The starting design was an 81-residue minibinder that rested two helices and a strand against a Zn-ribbon domain-containing OB-fold protein from Alphaproteobacteria.

Target sequence: MADEISISKAPLVYPETEAFWAGTEEGKLLLKVCRDCDEVHFYPRPLCPHCFSEKTEWIESAGRGLIYTFTQTDRAPVFRFPAMVALDEGPILMTAIVDCEPTEIEIGKRVTLAFAPTEGKQQLAVFRIA

Starting binder sequence: QRAFIRKIVGASDEEIEEAYDLVMKAFREGKLSKKYLQPPEREAAVMAILLARAAGEAIHTTPDGTYRLRFVNGKLVLEKL

Structure prediction before any mutation:
Amino acid sequence: MADEISISKAPLVYPETEAFWAGTEEGKLLLKVCRDCDEVHFYPRPLCPHCFSEKTEWIESAGRGLIYTFTQTDRAPVFRFPAMVALDEGPILMTAIVDCEPTEIEIGKRVTLAFAPTEGKQQLAVFRIA
Amino acid sequence: QRAFIRKIVGASDEEIEEAYDLVMKAFREGKLSKKYLQPPEREAAVMAILLARAAGEAIHTTPDGTYRLRFVNGKLVLEKL
């Protein structure tokens, strides 16, 4: 009942995000790095959002981070704990914490990457308390 | 980020835009610090507002405190706990 994971609708896939969504099918969370300013960014863009360089490359996240914020409700919609996770690579990701009880979740907890299904073949990056 | 908010909360574009306006309003009323005018705090607050709208109430926990968000007669009531 409370442990059931709802399935979300498939994401819209655009040319600039095609590789990212393909990565989620393989259990990978892809990020972009700018080779001119060395900043890692998410959501993936063809140009670096900091310095506008075209020298951006895909990298695979190690899938580790910390809970930066979270939100909870008495009525669980698709995800019980929507959250912002600060990835070790730098970006802060809008996501959800799954497979946890309310007493386990707190700011600064270590989390690791997992994936939740969608109605399509793409998966959503979510996080579990480590 | 808008597409991801839709996936997490299931909100329309209009509901998302209204939530951004509500973050600005809460700042003007002195209920949120100016850090909520910029990412990532802004988007986290937007997500919390949308969850509260869908569910009636949500608890949003951040490094600077915990907030209860409620919609009462269509108006956002934001309370720092």

The binder's first helix lay against target Pro11, Phe79 and Met94, its third helix crossed Tyr68, Thr71 and Pro82, and its first strand paired with the target backbone at Phe70 and Gln72. All structures and outcomes described here were computed, not measured.

Round 1 tested I5L in the first helix, where binder Ile5 touched target Met94. The variant was predicted to perform on par with the starting design, which remained the working design. Leucine kept the contact, suggesting that branching mattered little here.

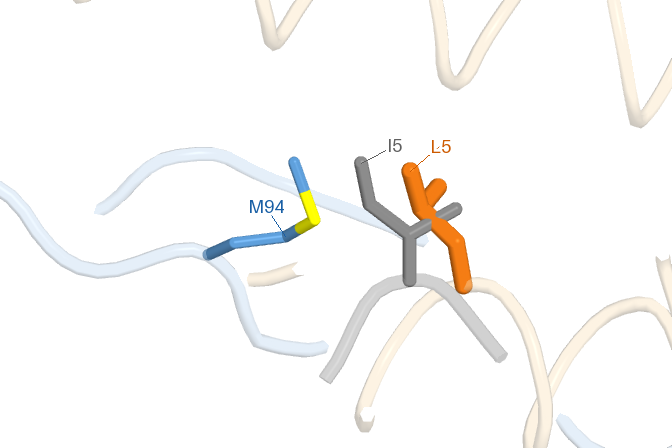
I5L beside target Met94, with the old side chain gray, the new one orange and the target blue. Only one of the repeated predictions is pictured each time, with dashes for its possible hydrogen bonds; the text follows the consensus of the predictions, so the two can differ.

Round 2 introduced L51Y in the third helix, where leucine lay against target Thr71, Pro77 and Pro82. The binder was predicted to bind better, and the replacement was kept. Tyrosine retained the proline contacts, reached target Thr73 and Ala76, and hydrogen-bonded to the Phe79 backbone. Its ring probably suited the nonpolar proline surfaces while its hydroxyl anchored the loop.

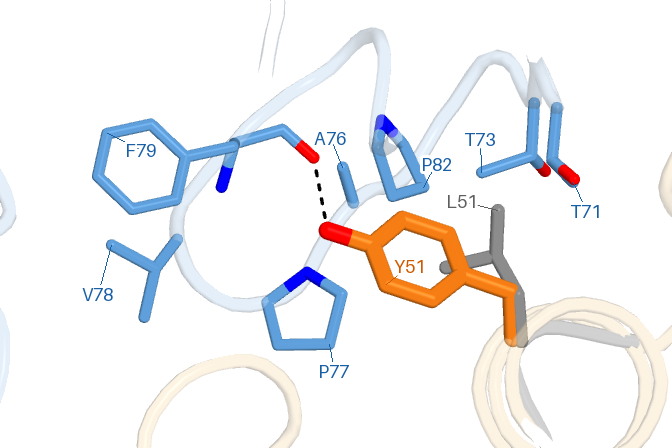
L51Y among target Thr71, Thr73, Pro77, Phe79 and Pro82.

Round 3 altered the strand with I59F/T61I. Binder Ile59 paired with target Gln72, while Thr61 paired with Phe70 and touched Ile107. Predicted affinity roughly equaled that of the working design, so neither replacement was adopted. Both pairings survived, as backbone hydrogen bonds often do when side chains change, and Ile61 also touched target Gln72.

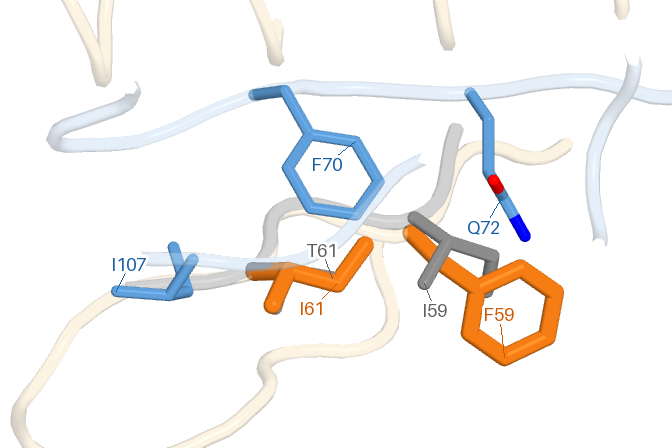
I59F/T61I beside target Phe70, Gln72 and Ile107.

Round 4 combined A3E/K7L in the first helix. Binder Ala3 had no consistent partner, and Lys7 touched target Pro11. Modelled binding improved, and both replacements were carried forward. Glu3 met target Pro11 and hydrogen-bonded to the Leu12 backbone. Leu7 contacted Pro11, Trp21 and Leu124, with a backbone hydrogen bond to Ser8, while binder Phe4 gained target Phe20, Trp21 and Phe42. The helix apparently settled into a hydrophobic patch, although neither replacement could be credited alone.

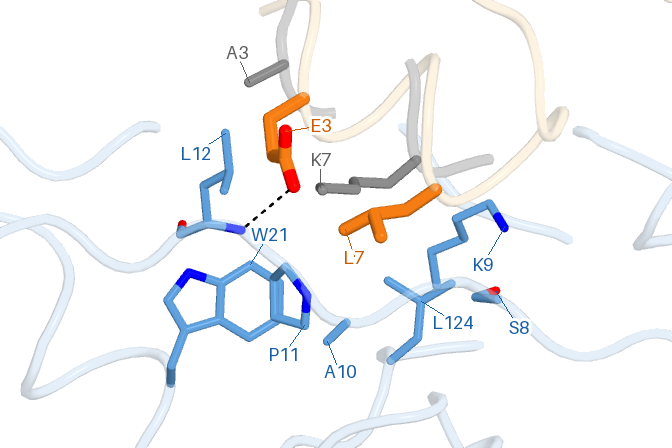
A3E/K7L near target Ser8, Pro11, Leu12, Trp21 and Leu124.

Round 5 made R6K, at an arginine that only grazed target Leu12. The variant's predicted performance matched the working design, which was retained. Lysine found no lasting partner, consistent with a peripheral position.

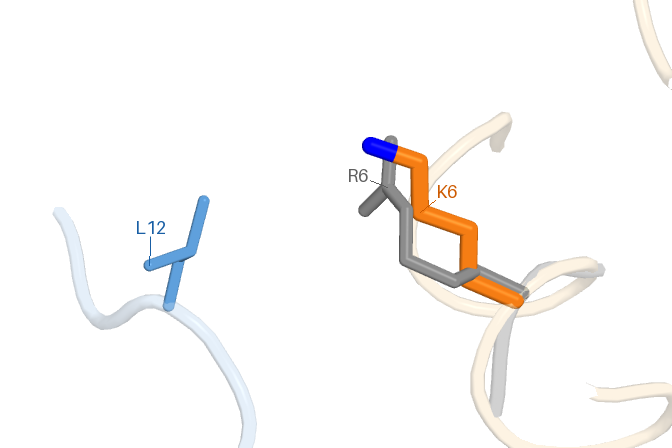
R6K near target Leu12.

In round 6, V9I/P40E changed a valine that brushed target Pro77 and Val78, and a third-helix proline resting on Tyr68 and Ile92. The variant was expected to bind far worse and was discarded. Ile9 touched target Pro77, but Glu40 lacked the Tyr68 contact, and binder Glu43 lost target Met94. Charge beside nonpolar Ile92, loss of proline's rigidity or extra bulk at position 9 could each have contributed.

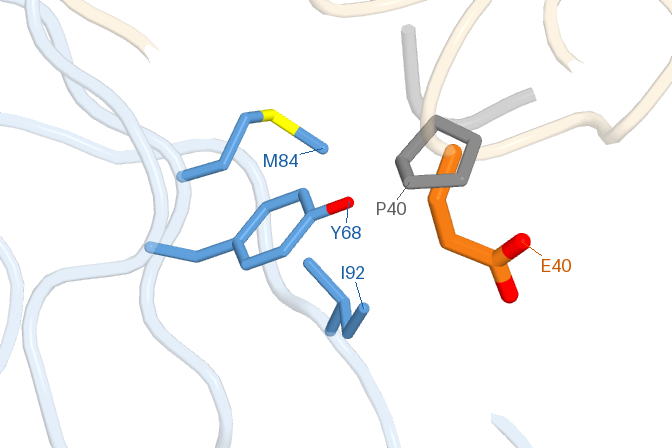
P40E beside target Tyr68, Met84 and Ile92.

Round 7 tried V9F/T61Q, replacing the same lightly engaged valine and the threonine against target Phe70 and Ile107. Predicted affinity trailed that of the working design, and the pair was dropped. Gln61 preserved the strand contacts and Phe9 reached target Pro77, but binder Ile8 lost target Pro82 and Tyr51 lost Thr71. Enlarging position 9 may have displaced its neighbors, though it was never tested alone.

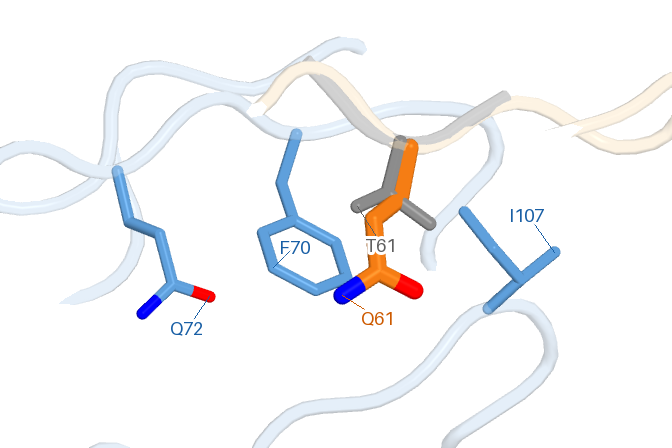
T61Q beside target Phe70, Gln72 and Ile107.

Round 8 examined E3R/F4W. Binder Glu3 held target Pro11 and Leu12, while Phe4 sat among Phe20, Trp21, Phe42, Tyr43 and Met94. Computed binding remained comparable, leaving the working design unchanged. Arg3 traded glutamate's partners for target Tyr14, and Trp4 kept the aromatic cluster while adding Leu124. The patch evidently had room for a larger ring, although opposing effects may have cancelled.

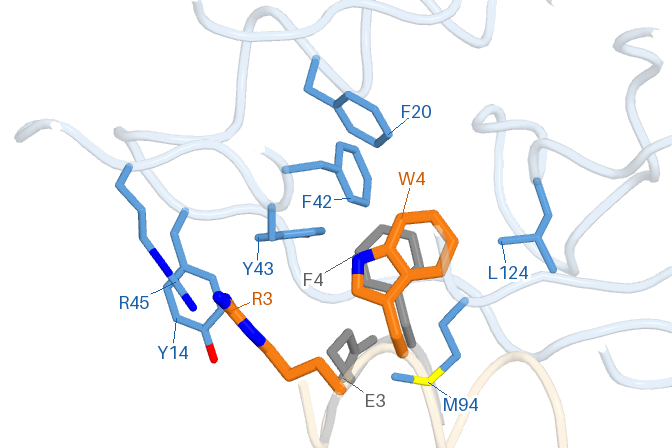
E3R/F4W near target Tyr14, Phe20, Phe42, Tyr43 and Met94.

Round 9 applied E41I/P63V around target Tyr68, which hydrogen-bonded to Glu41 of the third helix and touched Pro63 in the loop after the strand. The variant was predicted to perform worse and was rejected. Ile41 touched the tyrosine but could not hydrogen-bond to it, Val63 merely skimmed target Ile107, and binder His60 lost its bond to the Phe70 backbone. The missing polar interactions offered a plausible explanation.

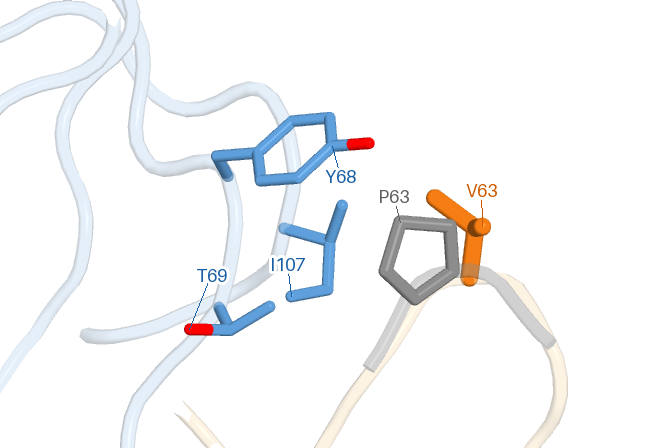
P63V near target Tyr68, Thr69 and Ile107.

Round 10 paired I5Y/A55L, at the isoleucine on target Met94 and a third-helix alanine against Thr73 and Arg75. Tighter binding was predicted, and this variant became the working design. Tyr5 stayed on Met94, while Leu55 extended to target Pro77. Binder Gln1 also engaged target Phe42 and hydrogen-bonded to the backbones of Ile92 and Met94. Fuller loop coverage and a better seated amino terminus may both have helped.

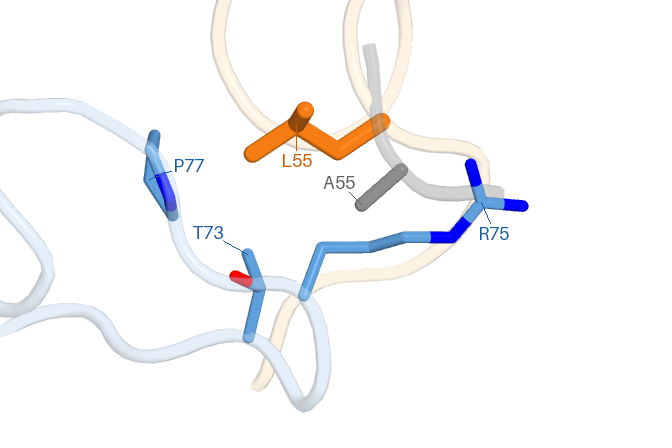
A55L against target Thr73, Arg75 and Pro77.

Round 11 introduced Y5N/M47K. Binder Tyr5 and the third helix's Met47 both touched target Met94, and Met47 also met Pro82. Predicted affinity fell far below that of the working design, which stood. Asn5 scarcely reached Met94, and binder Gln1 lost its new contacts. Lys47 hydrogen-bonded to target Thr71 but lay among nonpolar Pro82, Ala83 and Met94, where burying a charge was probably costly.

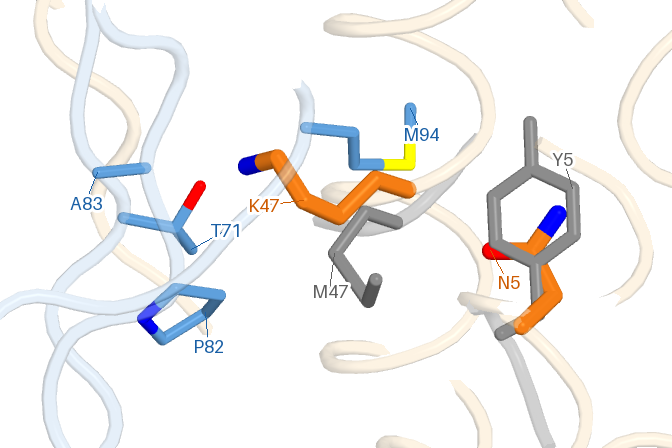
Y5N/M47K among target Thr71, Pro82, Ala83 and Met94.

Round 12 tested F4W/E43M, changing the phenylalanine in the target's aromatic patch and a third-helix glutamate on target Met94. Modelled binding deteriorated, and the pair was set aside. Met43 added target Met84, but Trp4 lacked the Tyr43 contact, and binder Gln1 shifted to that tyrosine, losing its hydrogen bonds. Since tryptophan had been tolerated in round 8, the cost might have come from E43M or from the altered surroundings.

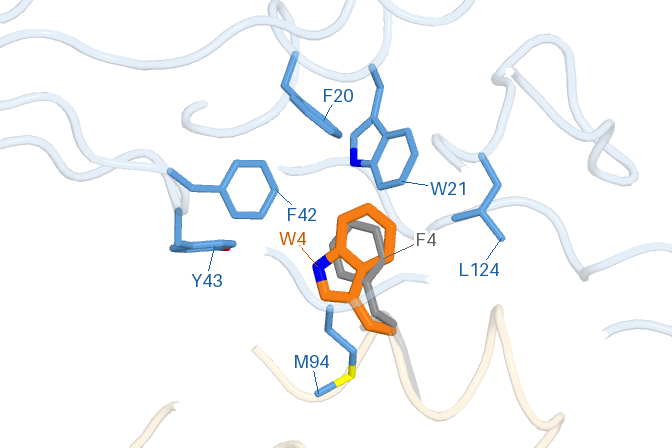
F4W among target Phe20, Trp21, Phe42, Tyr43, Met94 and Leu124.

In round 13, F4S/Y5N replaced the binder's neighboring rings, which covered the aromatic patch and target Met94. The variant was predicted to underperform the working design and was not kept. Ser4 hydrogen-bonded to the Met94 backbone but abandoned the aromatic patch. Asn5 still touched Met94, while binder Gln1 lost its hold. Small polar side chains probably could not make up for the lost hydrophobic burial.

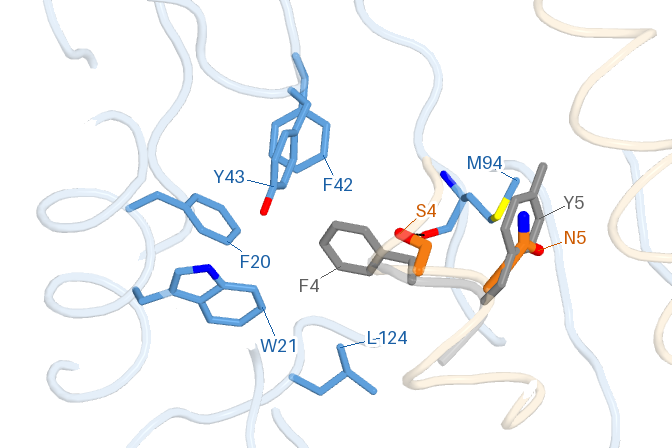
F4S/Y5N near target Phe20, Trp21, Phe42, Tyr43 and Met94.

Round 14 made A48K, where a third-helix alanine sat against target Thr71. Much weaker binding was predicted, so alanine stayed. Lysine formed no stable contact, binder Tyr51 lost target Pro77, and Ile8 lost Met94. This single replacement suggested that the helix approached too closely to accommodate a long, charged side chain.

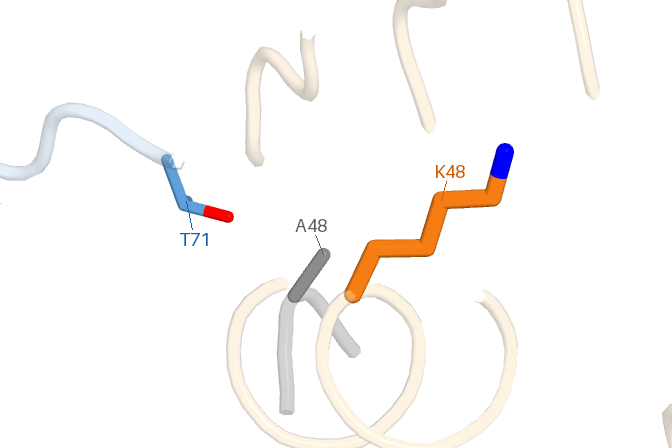
A48K beside target Thr71.

Round 15 combined Y5H/E41Q, at the tyrosine on target Met94 and the glutamate bonded to target Tyr68. Computed affinity fell short of the working design's, and neither replacement was retained. His5 still touched Met94, and Gln41 kept the hydrogen bond but not the packing against Tyr68. Binder Gln1 disengaged, as it had with Asn5, hinting that Tyr5 helped position the terminus. Losing the charge at position 41 may also have mattered.

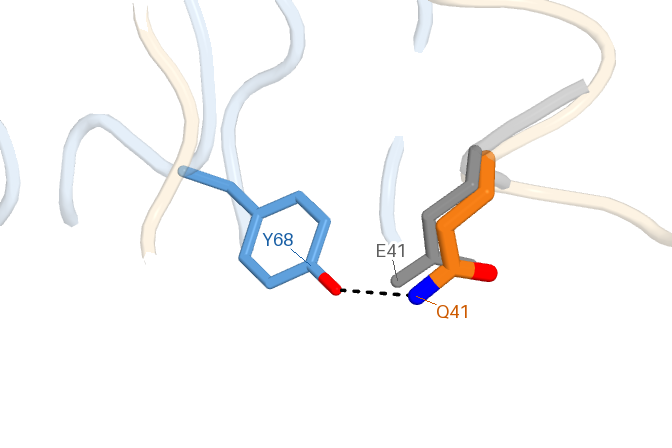
E41Q beside target Tyr68.

Round 16 tested P63F, at the loop proline touching target Tyr68 and Ile107. Predicted binding remained comparable, and proline was retained. Phenylalanine only grazed Ile107, suggesting that this position's packing contributed little.

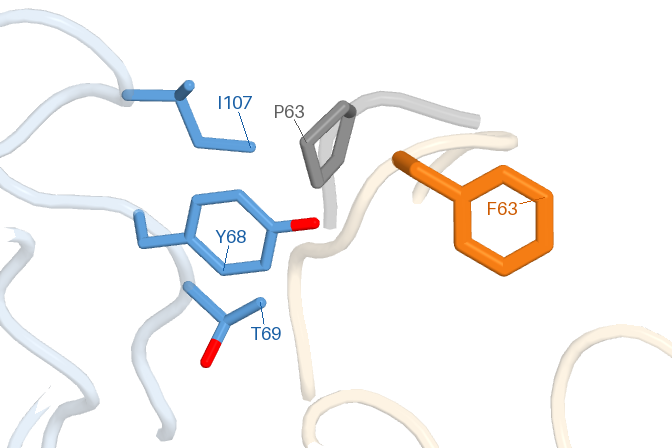
P63F near target Tyr68, Thr69 and Ile107.

The best design overall carried A3E/I5Y/K7L/L51Y/A55L. It had a confidently modelled interface and was predicted to bind far better than the starting design.

Final binder sequence: QREFYRLIVGASDEEIEEAYDLVMKAFREGKLSKKYLQPPEREAAVMAILYARALGEAIHTTPDGTYRLRFVNGKLVLEKL

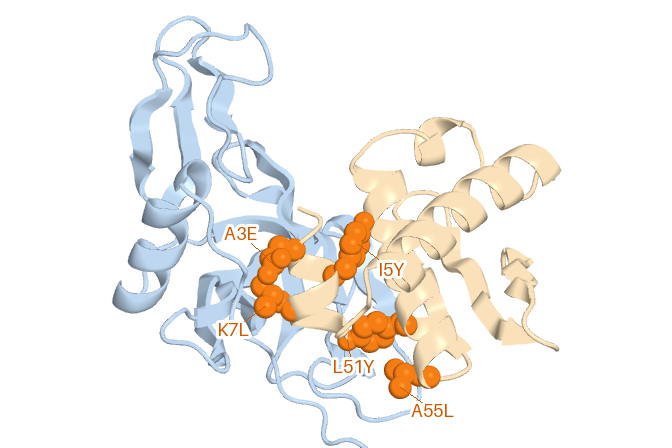
The final complex, with the target pale blue, the binder pale orange and the replaced side chains as orange spheres.

For this target, the predictions favored a hydrophobic face on the binder's first helix, with an aromatic ring at position 4 against the target's Phe20, Trp21 and Phe42 patch, tyrosine at 5 on Met94, and leucine at 7 beside Trp21. On the third helix they favored tyrosine at 51, the only gain traced to one replacement, with leucine at 55 along the same target loop. They also supported keeping Pro40, a hydrogen-bonding Glu41, nonpolar Met47, small Ala48 and the strand's backbone pairing, while positions 6 and 63 appeared more forgiving. The clearest replacement to avoid was lysine at 48. On the weaker evidence of paired replacements, the predictions also disfavored charge at 40 or 47, small polar residues at 4 or 5, and added bulk at 9.